Target, an ASCH domain-containing protein: MADLHLALKGEYFDAIKAGTKTEEYRLCTPYWMKRLASPFGLYDRIVLTRGYPHHDDADRRLVLPWQGYTIKQITHPHFGPDPVTVYAIGVRIDDMGHR

Starting binder, a nanobody (VHH): QVQLQESGGGLVQPGSSLRLSCAASGFTLGDYYMAWVRQAPGKGPEWVSSILPRSGKTWYATSVKGRFSISRDNPSKTLYLQMNSLRPEDSAVYYCARVGSPNTNVKSPYRGQGTQVTVSS

This is the structural model for those sequences.
């Protein structure tokens, strides 16, 4: 089992760390289908970073258990005005967030 | 009980075509995001193609785009992968996967036992 690594813009990372953002979106594209649609159980953990920190900067890293995803249609300023289909990756912070 | 049963694999020559079938039971096929994933000996799994619930929009890995076509027949509960212009690098066990449905959490998609495709001269 491996880790899924996501580098995030500061505002999205900070919202996840504060517990106000519970899902991270990625477009349903061949790139993400390759990483997420596999039935072979690829991930144990998700590792989120605020940008690209040095590996020892714990304040800019969050390690969460793999929580799965939901597939849904959304409208989001990051993806433009039209609805898009996304993987909504679970990034909930709780007392089980460190695995 | 959710079950997926792949069939239609075989030994063929390069340039040949095959149609894979995936018989689905225990769920409504048209309500789910479905995929084909393949695994060659000594390699990690490789996503091949996906199809959306309801709309039927499709995606393909760059290695198969233009050669492979995913489709489904909801009344017969069958997902298909039409594979044309087969190459030796397409040799793998092919798995049908139920990825998930809208707004349902997915930790790991379901799969069947797979069907072997061998492309060899």
């Amino acid at each position: 089992m491996a880790d899924l690594h996501l580098a995030l813009k500061g505002e999205y990372f900070d919202a996840i760390k504060a517990g106000t953002k519970t899902e991270e979106y990625r477009l349903c594209t061949p790139y993400w289908m390759k990483r997420l649609a596999s039935p072979f159980g690829l991930y144990d953990r998700i590792v989120l970073t605020r940008g690209y920190p040095h590996h020892d900067d714990a304040d800019r890293r969050l390690v969460l258990p793999w929580q799965g995803y939901t597939i849904k249609q959304i409208t989001h300023p990051h993806f433009g005005p039209d609805p898009v289909t996304v993987y909504a990756i679970g990034v909930r912070i709780d007392d089980m967030g460190h695995r | 009980q959710v079950q997926l049963q792949e069939s239609g694999g075989g030994l063929v020559q390069p340039g040949s075509s095959l149609r894979l079938s995936c018989a689905a039971s225990g769920f409504t096929l048209g309500d789910y995001y479905m995929a084909w994933v393949r695994q060659a000996p000594g390699k990690g799994p490789e996503w091949v193609s996906s199809i959306l619930p309801r709309s039927g929009k499709t995606w393909y890995a760059t290695s198969v785009k233009g050669r492979f076509s995913i489709s489904r027949d909801n009344p017969s509960k069958t997902l298909y992968l039409q594979m044309n212009s087969l190459r030796p690098e397409d040799s793998a066990v092919y798995y049908c996967a139920r990825v998930g449905s809208p707004n349902t959490n997915v930790k790991s998609p379901y799969r069947g036992q797979g069907t072997q495709v061998t492309v060899s001269s």

The site spans a target helix bearing P30, M33 and K34, a loop from A37 to L42, and a stretch from W66 into the strand carrying Y69, T70 and I71, along with neighbouring strands. At the start, the binder's W47 and W59 rest on the helix, its framework surrounds target P39 and F40, and its CDR3 runs beside the strand.

Numbering is sequential along each chain and follows no antibody scheme. All structures and binding effects here are predictions from modelled interfaces, not measurements. Each round mutates the best design so far, the incumbent.

## Round 1: V106N

V106, in the binder's CDR3, lies against target Y69, and their backbones share a hydrogen bond. Compared with the incumbent, the binder carrying V106N shows about the same predicted affinity, so valine stays.

Asparagine keeps both contacts and adds hydrogen bonds to target Y69, while other CDR3 bonds shift or disappear. The new bonds may only repay the cost of taking an amide out of water.

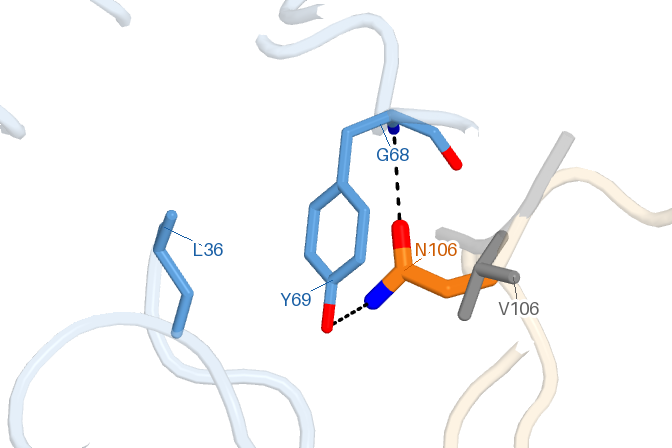
V106N beside target L36, G68 and Y69, with the old side chain gray, the new one orange and target residues blue. Throughout, dashed lines are the polar contacts of just the one model drawn; a bond that most other predictions lack is treated as absent in the text.

## Round 2: T104V

T104 in CDR3 only grazes target Y69 and T70. Upon T104V, the complex is predicted to form less readily, and the mutation is dropped.

The variant has no reliable pose to inspect. Valine replaces a hydroxyl with a methyl, which may be unwelcome at a largely exposed position.

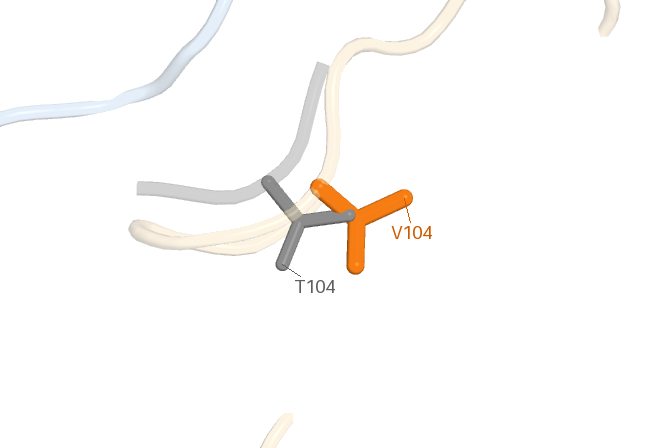
T104V, with no target residue near enough to be drawn.

## Round 3: S101F, K107F and Y110L

Within CDR3, S101 brushes target I71 and Y110 brushes target P39, while K107 leans on target Q67 and bonds through its backbone to target W66. If S101F, K107F and Y110L are made, the binder is expected to bind far worse. The incumbent stands.

The model cannot place this variant with confidence. New aromatic rings could crowd CDR3, but no single mutation can be blamed.

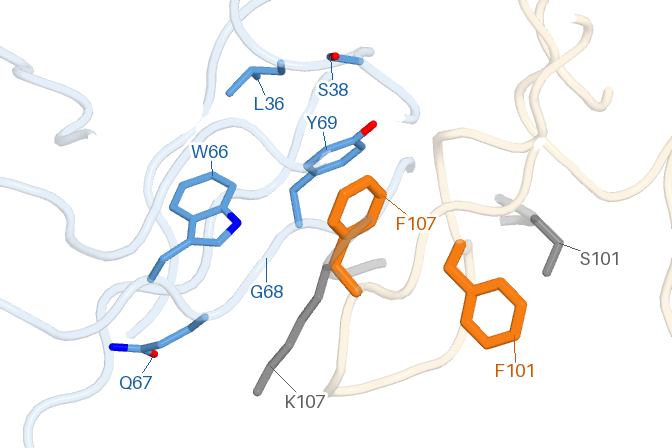
K107F and S101F with target L36, S38, W66, Q67, G68 and Y69.

## Round 4: A97Q, S101I and Y110K

A97, at the base of CDR3, sits against target P39; binder S101 and Y110 lightly touch target I71 and P39, respectively. Our model estimates that A97Q, S101I and Y110K together diminish binding, and none is kept.

The new contacts are uncertain. Glutamine may be too large for alanine's place, though either other mutation could be responsible.

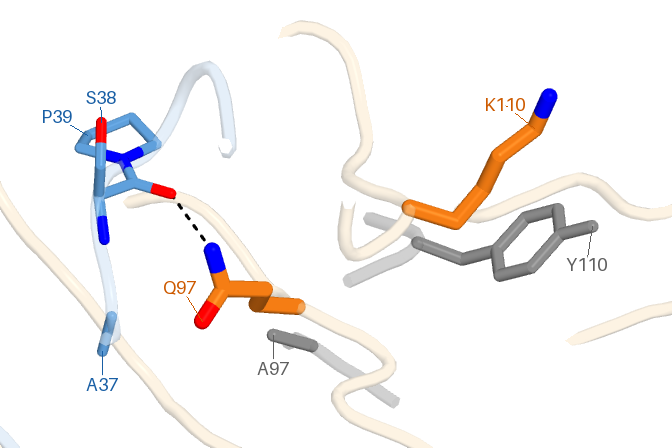
A97Q and Y110K with target A37, S38 and P39.

## Round 5: N103F

N103 in CDR3 makes a backbone-to-backbone hydrogen bond with target I71. Binding is examined for the N103F variant, and the predicted result is a large loss relative to the incumbent. Asparagine stays.

No trustworthy pose emerges. Phenylalanine could in principle make the same backbone bond, so the trouble may lie in loop shape: asparagine suits turns that a bulky aromatic residue adopts less easily.

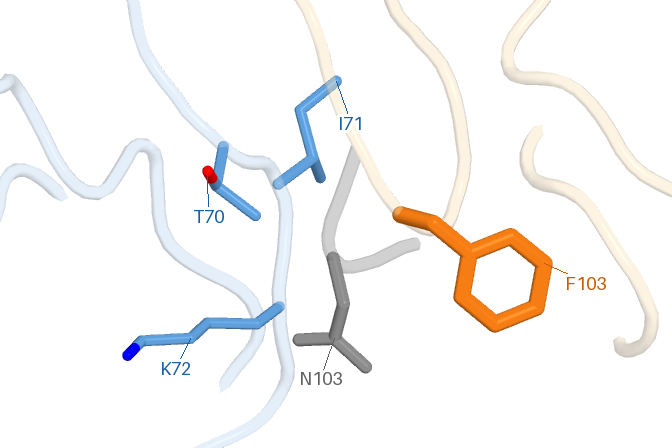
N103F laid onto the earlier design's pose, with target T70, I71 and K72.

## Round 6: N105Y

N105 in CDR3 hydrogen-bonds to the backbone of target Q67. Compared with the incumbent, the binder carrying N105Y shows a gain in predicted affinity and takes its place.

Tyrosine spreads across target E23, G68, Y69, T70, G90 and R92, hydrogen-bonding to E23 and R92. The backbone bond to target I71 also passes from binder N103 to S101. The target's glycines probably leave a shelf for the flat ring, with charged partners in reach of its hydroxyl.

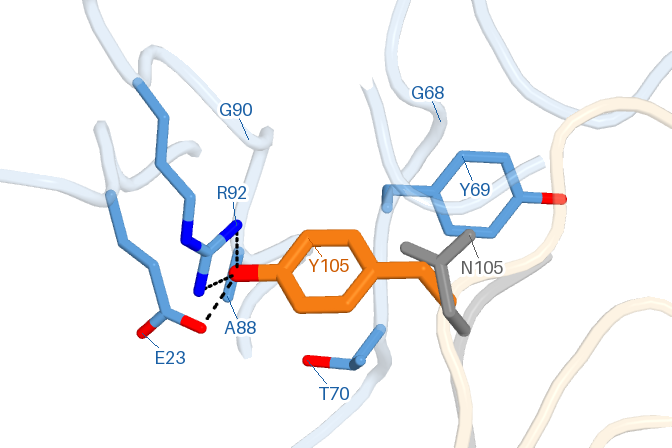
N105Y with target E23, G68, Y69, T70, A88, G90 and R92.

## Round 7: P102T

In the new incumbent, P102 of CDR3 rests against target K72. Upon P102T, the complex is predicted to form about as readily, and proline is retained.

Threonine exchanges that contact for a bond from its backbone to target T70. Elsewhere, binder R111 gains a bond to target P39 and some packing on the target helix is lost, so the changes plausibly cancel.

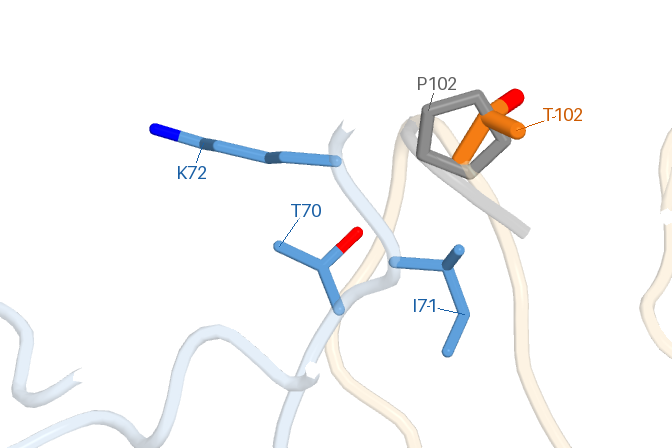
P102T with target T70, I71 and K72.

## Round 8: Y33E

Y33, in the binder's CDR1, lies against target I71. If Y33E is made, the binder is expected to bind better. This variant, which also carries N105Y, becomes the incumbent.

Glutamate still touches target I71 and now meets target Y87 as well, forming a hydrogen bond with it. A carboxylate is a good acceptor for a tyrosine hydroxyl, which likely explains the advantage.

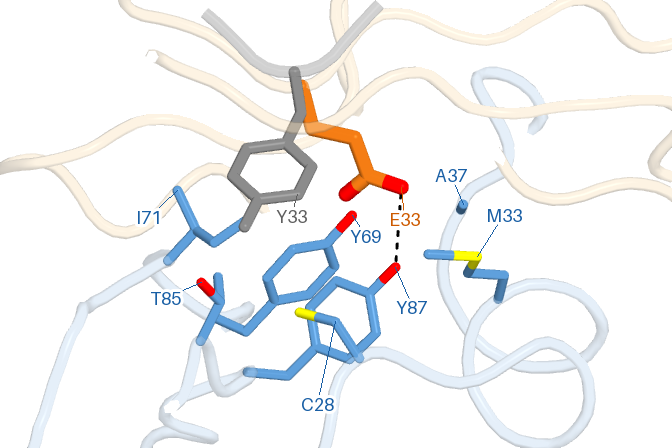
Y33E with target C28, M33, A37, Y69, I71, T85 and Y87.

## Round 9: G100M

G100 in CDR3 makes only glancing contact with target Y69 and I71. Our model estimates that G100M diminishes binding, so glycine remains.

Methionine presses against target Y69, T70, I71 and Y87, and binder T104 gains a backbone bond to T70. However, binder S101 and P102 lose their backbone bonds to target I71 and T70, respectively. Making room for a side chain seems to disturb the strand pairing by more than the added packing is worth.

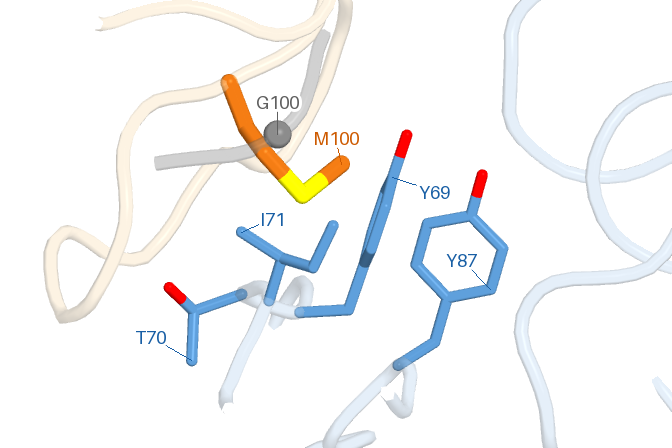
G100M with target Y69, T70, I71 and Y87.

## Round 10: S101T

S101 in CDR3 uses its backbone to bond with target T70 and I71. When binding is computed for the S101T variant, the result is approximate parity with the incumbent, which stays.

Threonine preserves the bond to target I71. Bonds from binder positions 101 and 102 to target T70 disappear, while binder P109 picks up target A37. The I71 pairing may be what matters most here, and either small side chain permits it.

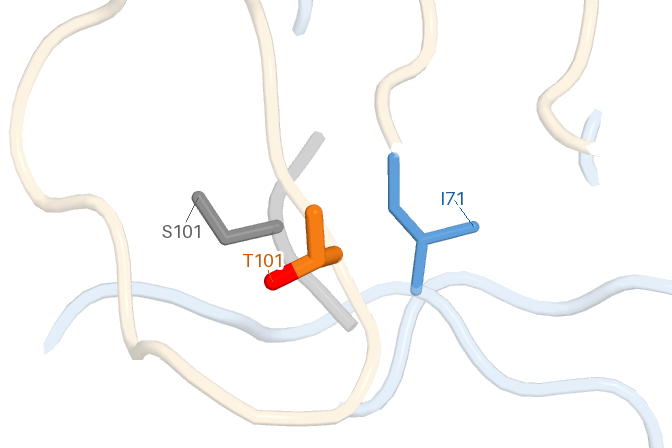
S101T with target I71.

## Round 11: E33D

The binder's E33 contacts target I71 and Y87 and hydrogen-bonds to the latter. Compared with the incumbent, the binder carrying E33D shows a large loss of predicted affinity and is set aside.

Aspartate touches only target I71, and the backbone bonds from binder S101 and P102 to target T70 also go. The charge is unchanged, but a side chain one methylene shorter apparently cannot reach target Y87.

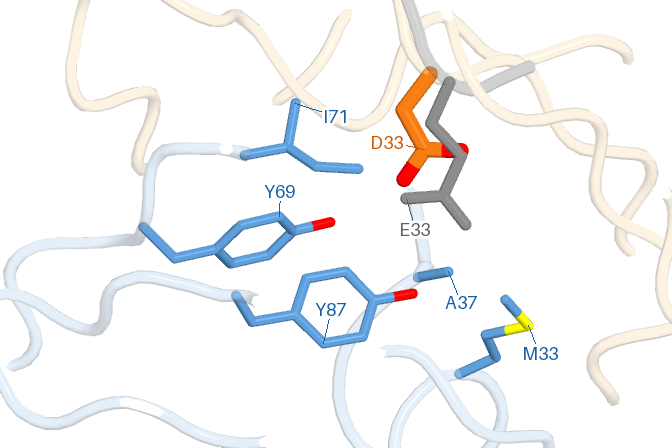
E33D with target M33, A37, Y69, I71 and Y87.

## Round 12: E33Q

The starting point is again binder E33, lying against target I71 and bonded to target Y87. Upon E33Q, the complex is predicted to form less readily, so glutamate is kept.

Glutamine makes the same contacts, so these alone do not explain the loss. A neutral amide may form a weaker hydrogen bond than a carboxylate. Taken with aspartate, this suggests that both length and charge count, and length more.

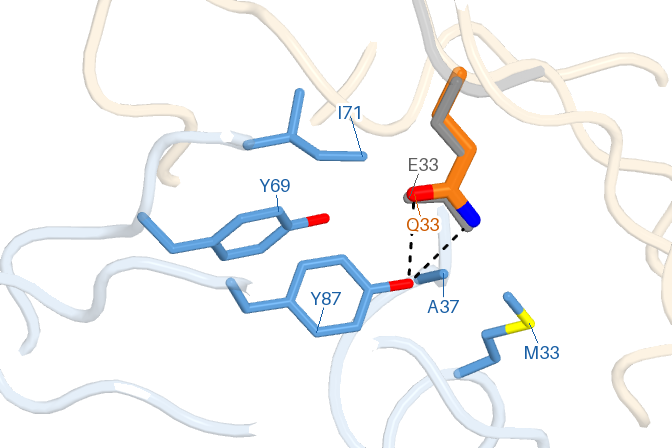
E33Q with target M33, A37, Y69, I71 and Y87.

## Round 13: V99I, G100F and Y105M

In CDR3, V99 touches target A37 and S38 and bonds through its backbone to target Y69, while G100 skims target Y69 and I71. Binder Y105 covers target E23, G68, Y69 and T70, bonding to E23. If V99I, G100F and Y105M are made, the binder is expected to bind far worse. All three are discarded.

Isoleucine contacts target A37, S38 and Y69 without the backbone bond, phenylalanine scarcely meets target Y69, and methionine merely grazes target Q67. Binder S101 and P102 lose backbone bonds too. Removing the tyrosine and crowding position 100 are both plausible causes, which this round cannot separate.

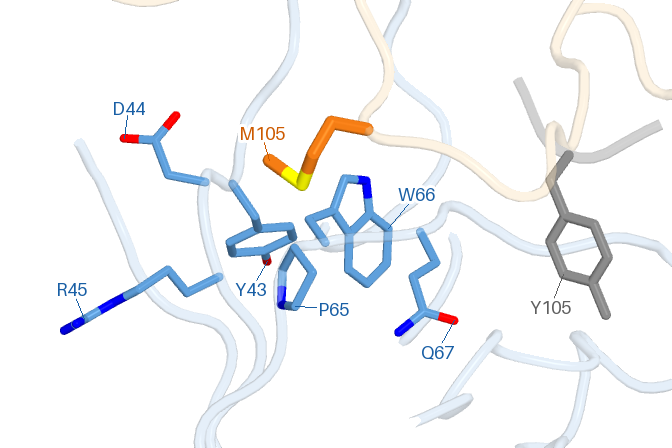
Y105M, with the old binder laid onto the new pose, beside target Y43, D44, R45, P65, W66 and Q67.

## Round 14: L52V, W59N and P109G

In CDR2, L52 contacts target C28, M33 and T85, and W59 lies on target P30 and M33. P109 of CDR3 sits against target P39. Our model estimates that L52V, W59N and P109G together boost binding, and all three enter the incumbent.

Valine retains just a faint touch on target M33, asparagine keeps both of tryptophan's partners, and glycine forms a backbone-to-backbone hydrogen bond with target S38. Replacing proline supplies a backbone NH and more flexibility, an attractive explanation, but the credit belongs to the set.

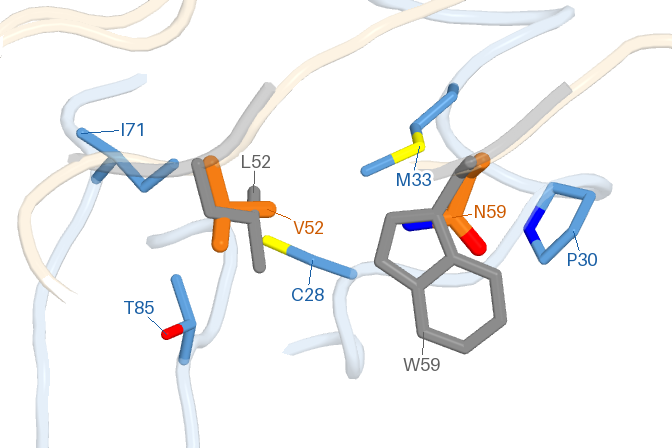
W59N and L52V with target C28, P30, M33, I71 and T85.

## Round 15: R54G, T104G and S108H

R54 in CDR2 touches and hydrogen-bonds to target Q73. In CDR3, T104 brushes target Y69 and T70, and S108 skims the target loop from S38 to G41. Binding is examined for the variant with R54G, T104G and S108H, and the prediction is near parity. The incumbent is unchanged.

Binder G54 has no steady contact, while G104 gains a backbone bond to target T70. Histidine settles against target P39, F40 and G41, bonding to the P39 backbone. These additions may offset the lost arginine contact.

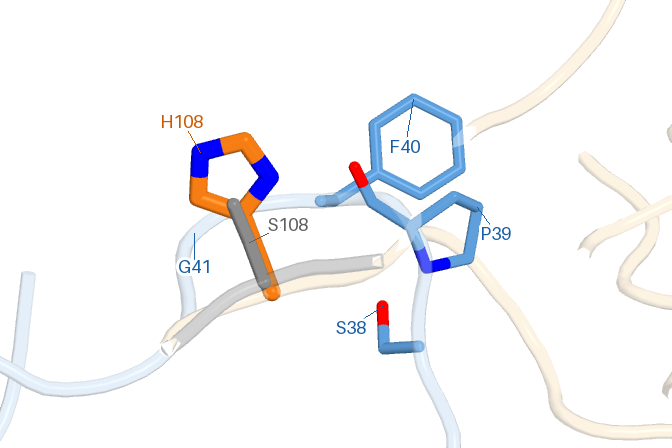
S108H with target S38, P39, F40 and G41.

## Round 16: N59L

N59 in CDR2 rests on target P30 and M33. Compared with the incumbent, the binder carrying N59L shows essentially no change in predicted affinity, so asparagine stays.

Leucine keeps both contacts and adds target T29. Tryptophan, asparagine and leucine all reach this patch, which suggests a tolerant position.

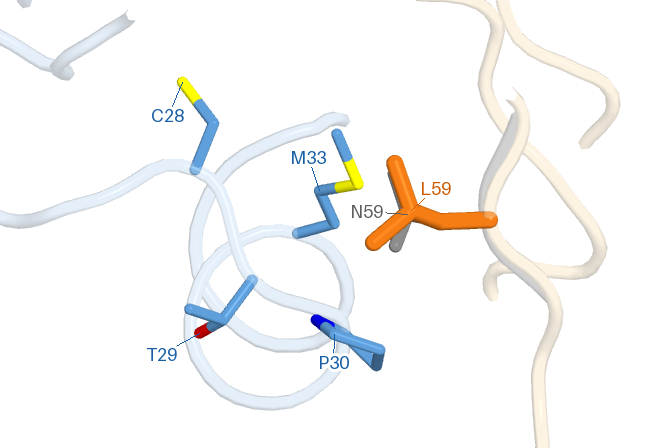
N59L with target C28, T29, P30 and M33.

## The resulting design

The best design overall comes from round 14 and carries Y33E, L52V, W59N, N105Y and P109G. It is predicted to bind far better than the start, and its interface is modelled with confidence.

Its sequence: QVQLQESGGGLVQPGSSLRLSCAASGFTLGDYEMAWVRQAPGKGPEWVSSIVPRSGKTNYATSVKGRFSISRDNPSKTLYLQMNSLRPEDSAVYYCARVGSPNTYVKSGYRGQGTQVTVSS

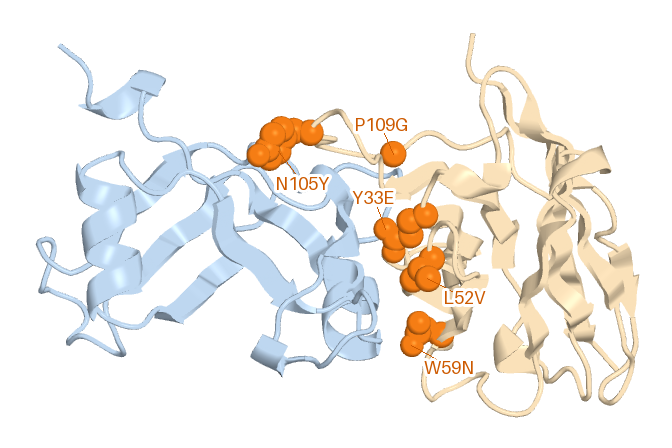
The whole final complex, with the target pale blue, the binder pale orange and side chains that differ from the start as orange spheres.

## What this target wants

The predictions favor tyrosine at binder position 105, with its ring over target G68 and G90 and its hydroxyl near target E23 and R92. At binder position 33 they favor glutamate, long enough to bond with target Y87 and, in the final model, Y69.

They also favor a CDR3 whose backbone can follow the target: binder V99 and V106 bond to target Y69, S101 and P102 to the T70–I71 stretch, and K107 to target W66. Glycine at binder 109 adds a bond to target S38, though it is supported only together with V52 and N59. Binder V37, P45, Y95, A97 and R111 enclose target P39 and F40, and binder W47 covers the helix; this largely nonpolar packing persists, but none of these residues is tested alone. Binder positions 59, 101, 102 and 106 tolerate the single mutations tried.

The predictions argue against shortening or neutralizing binder E33, adding bulk at G100, and placing phenylalanine at 103 or valine at 104. Extra contacts alone are a poor guide, especially when they cost CDR3 its backbone pairing with the target strand.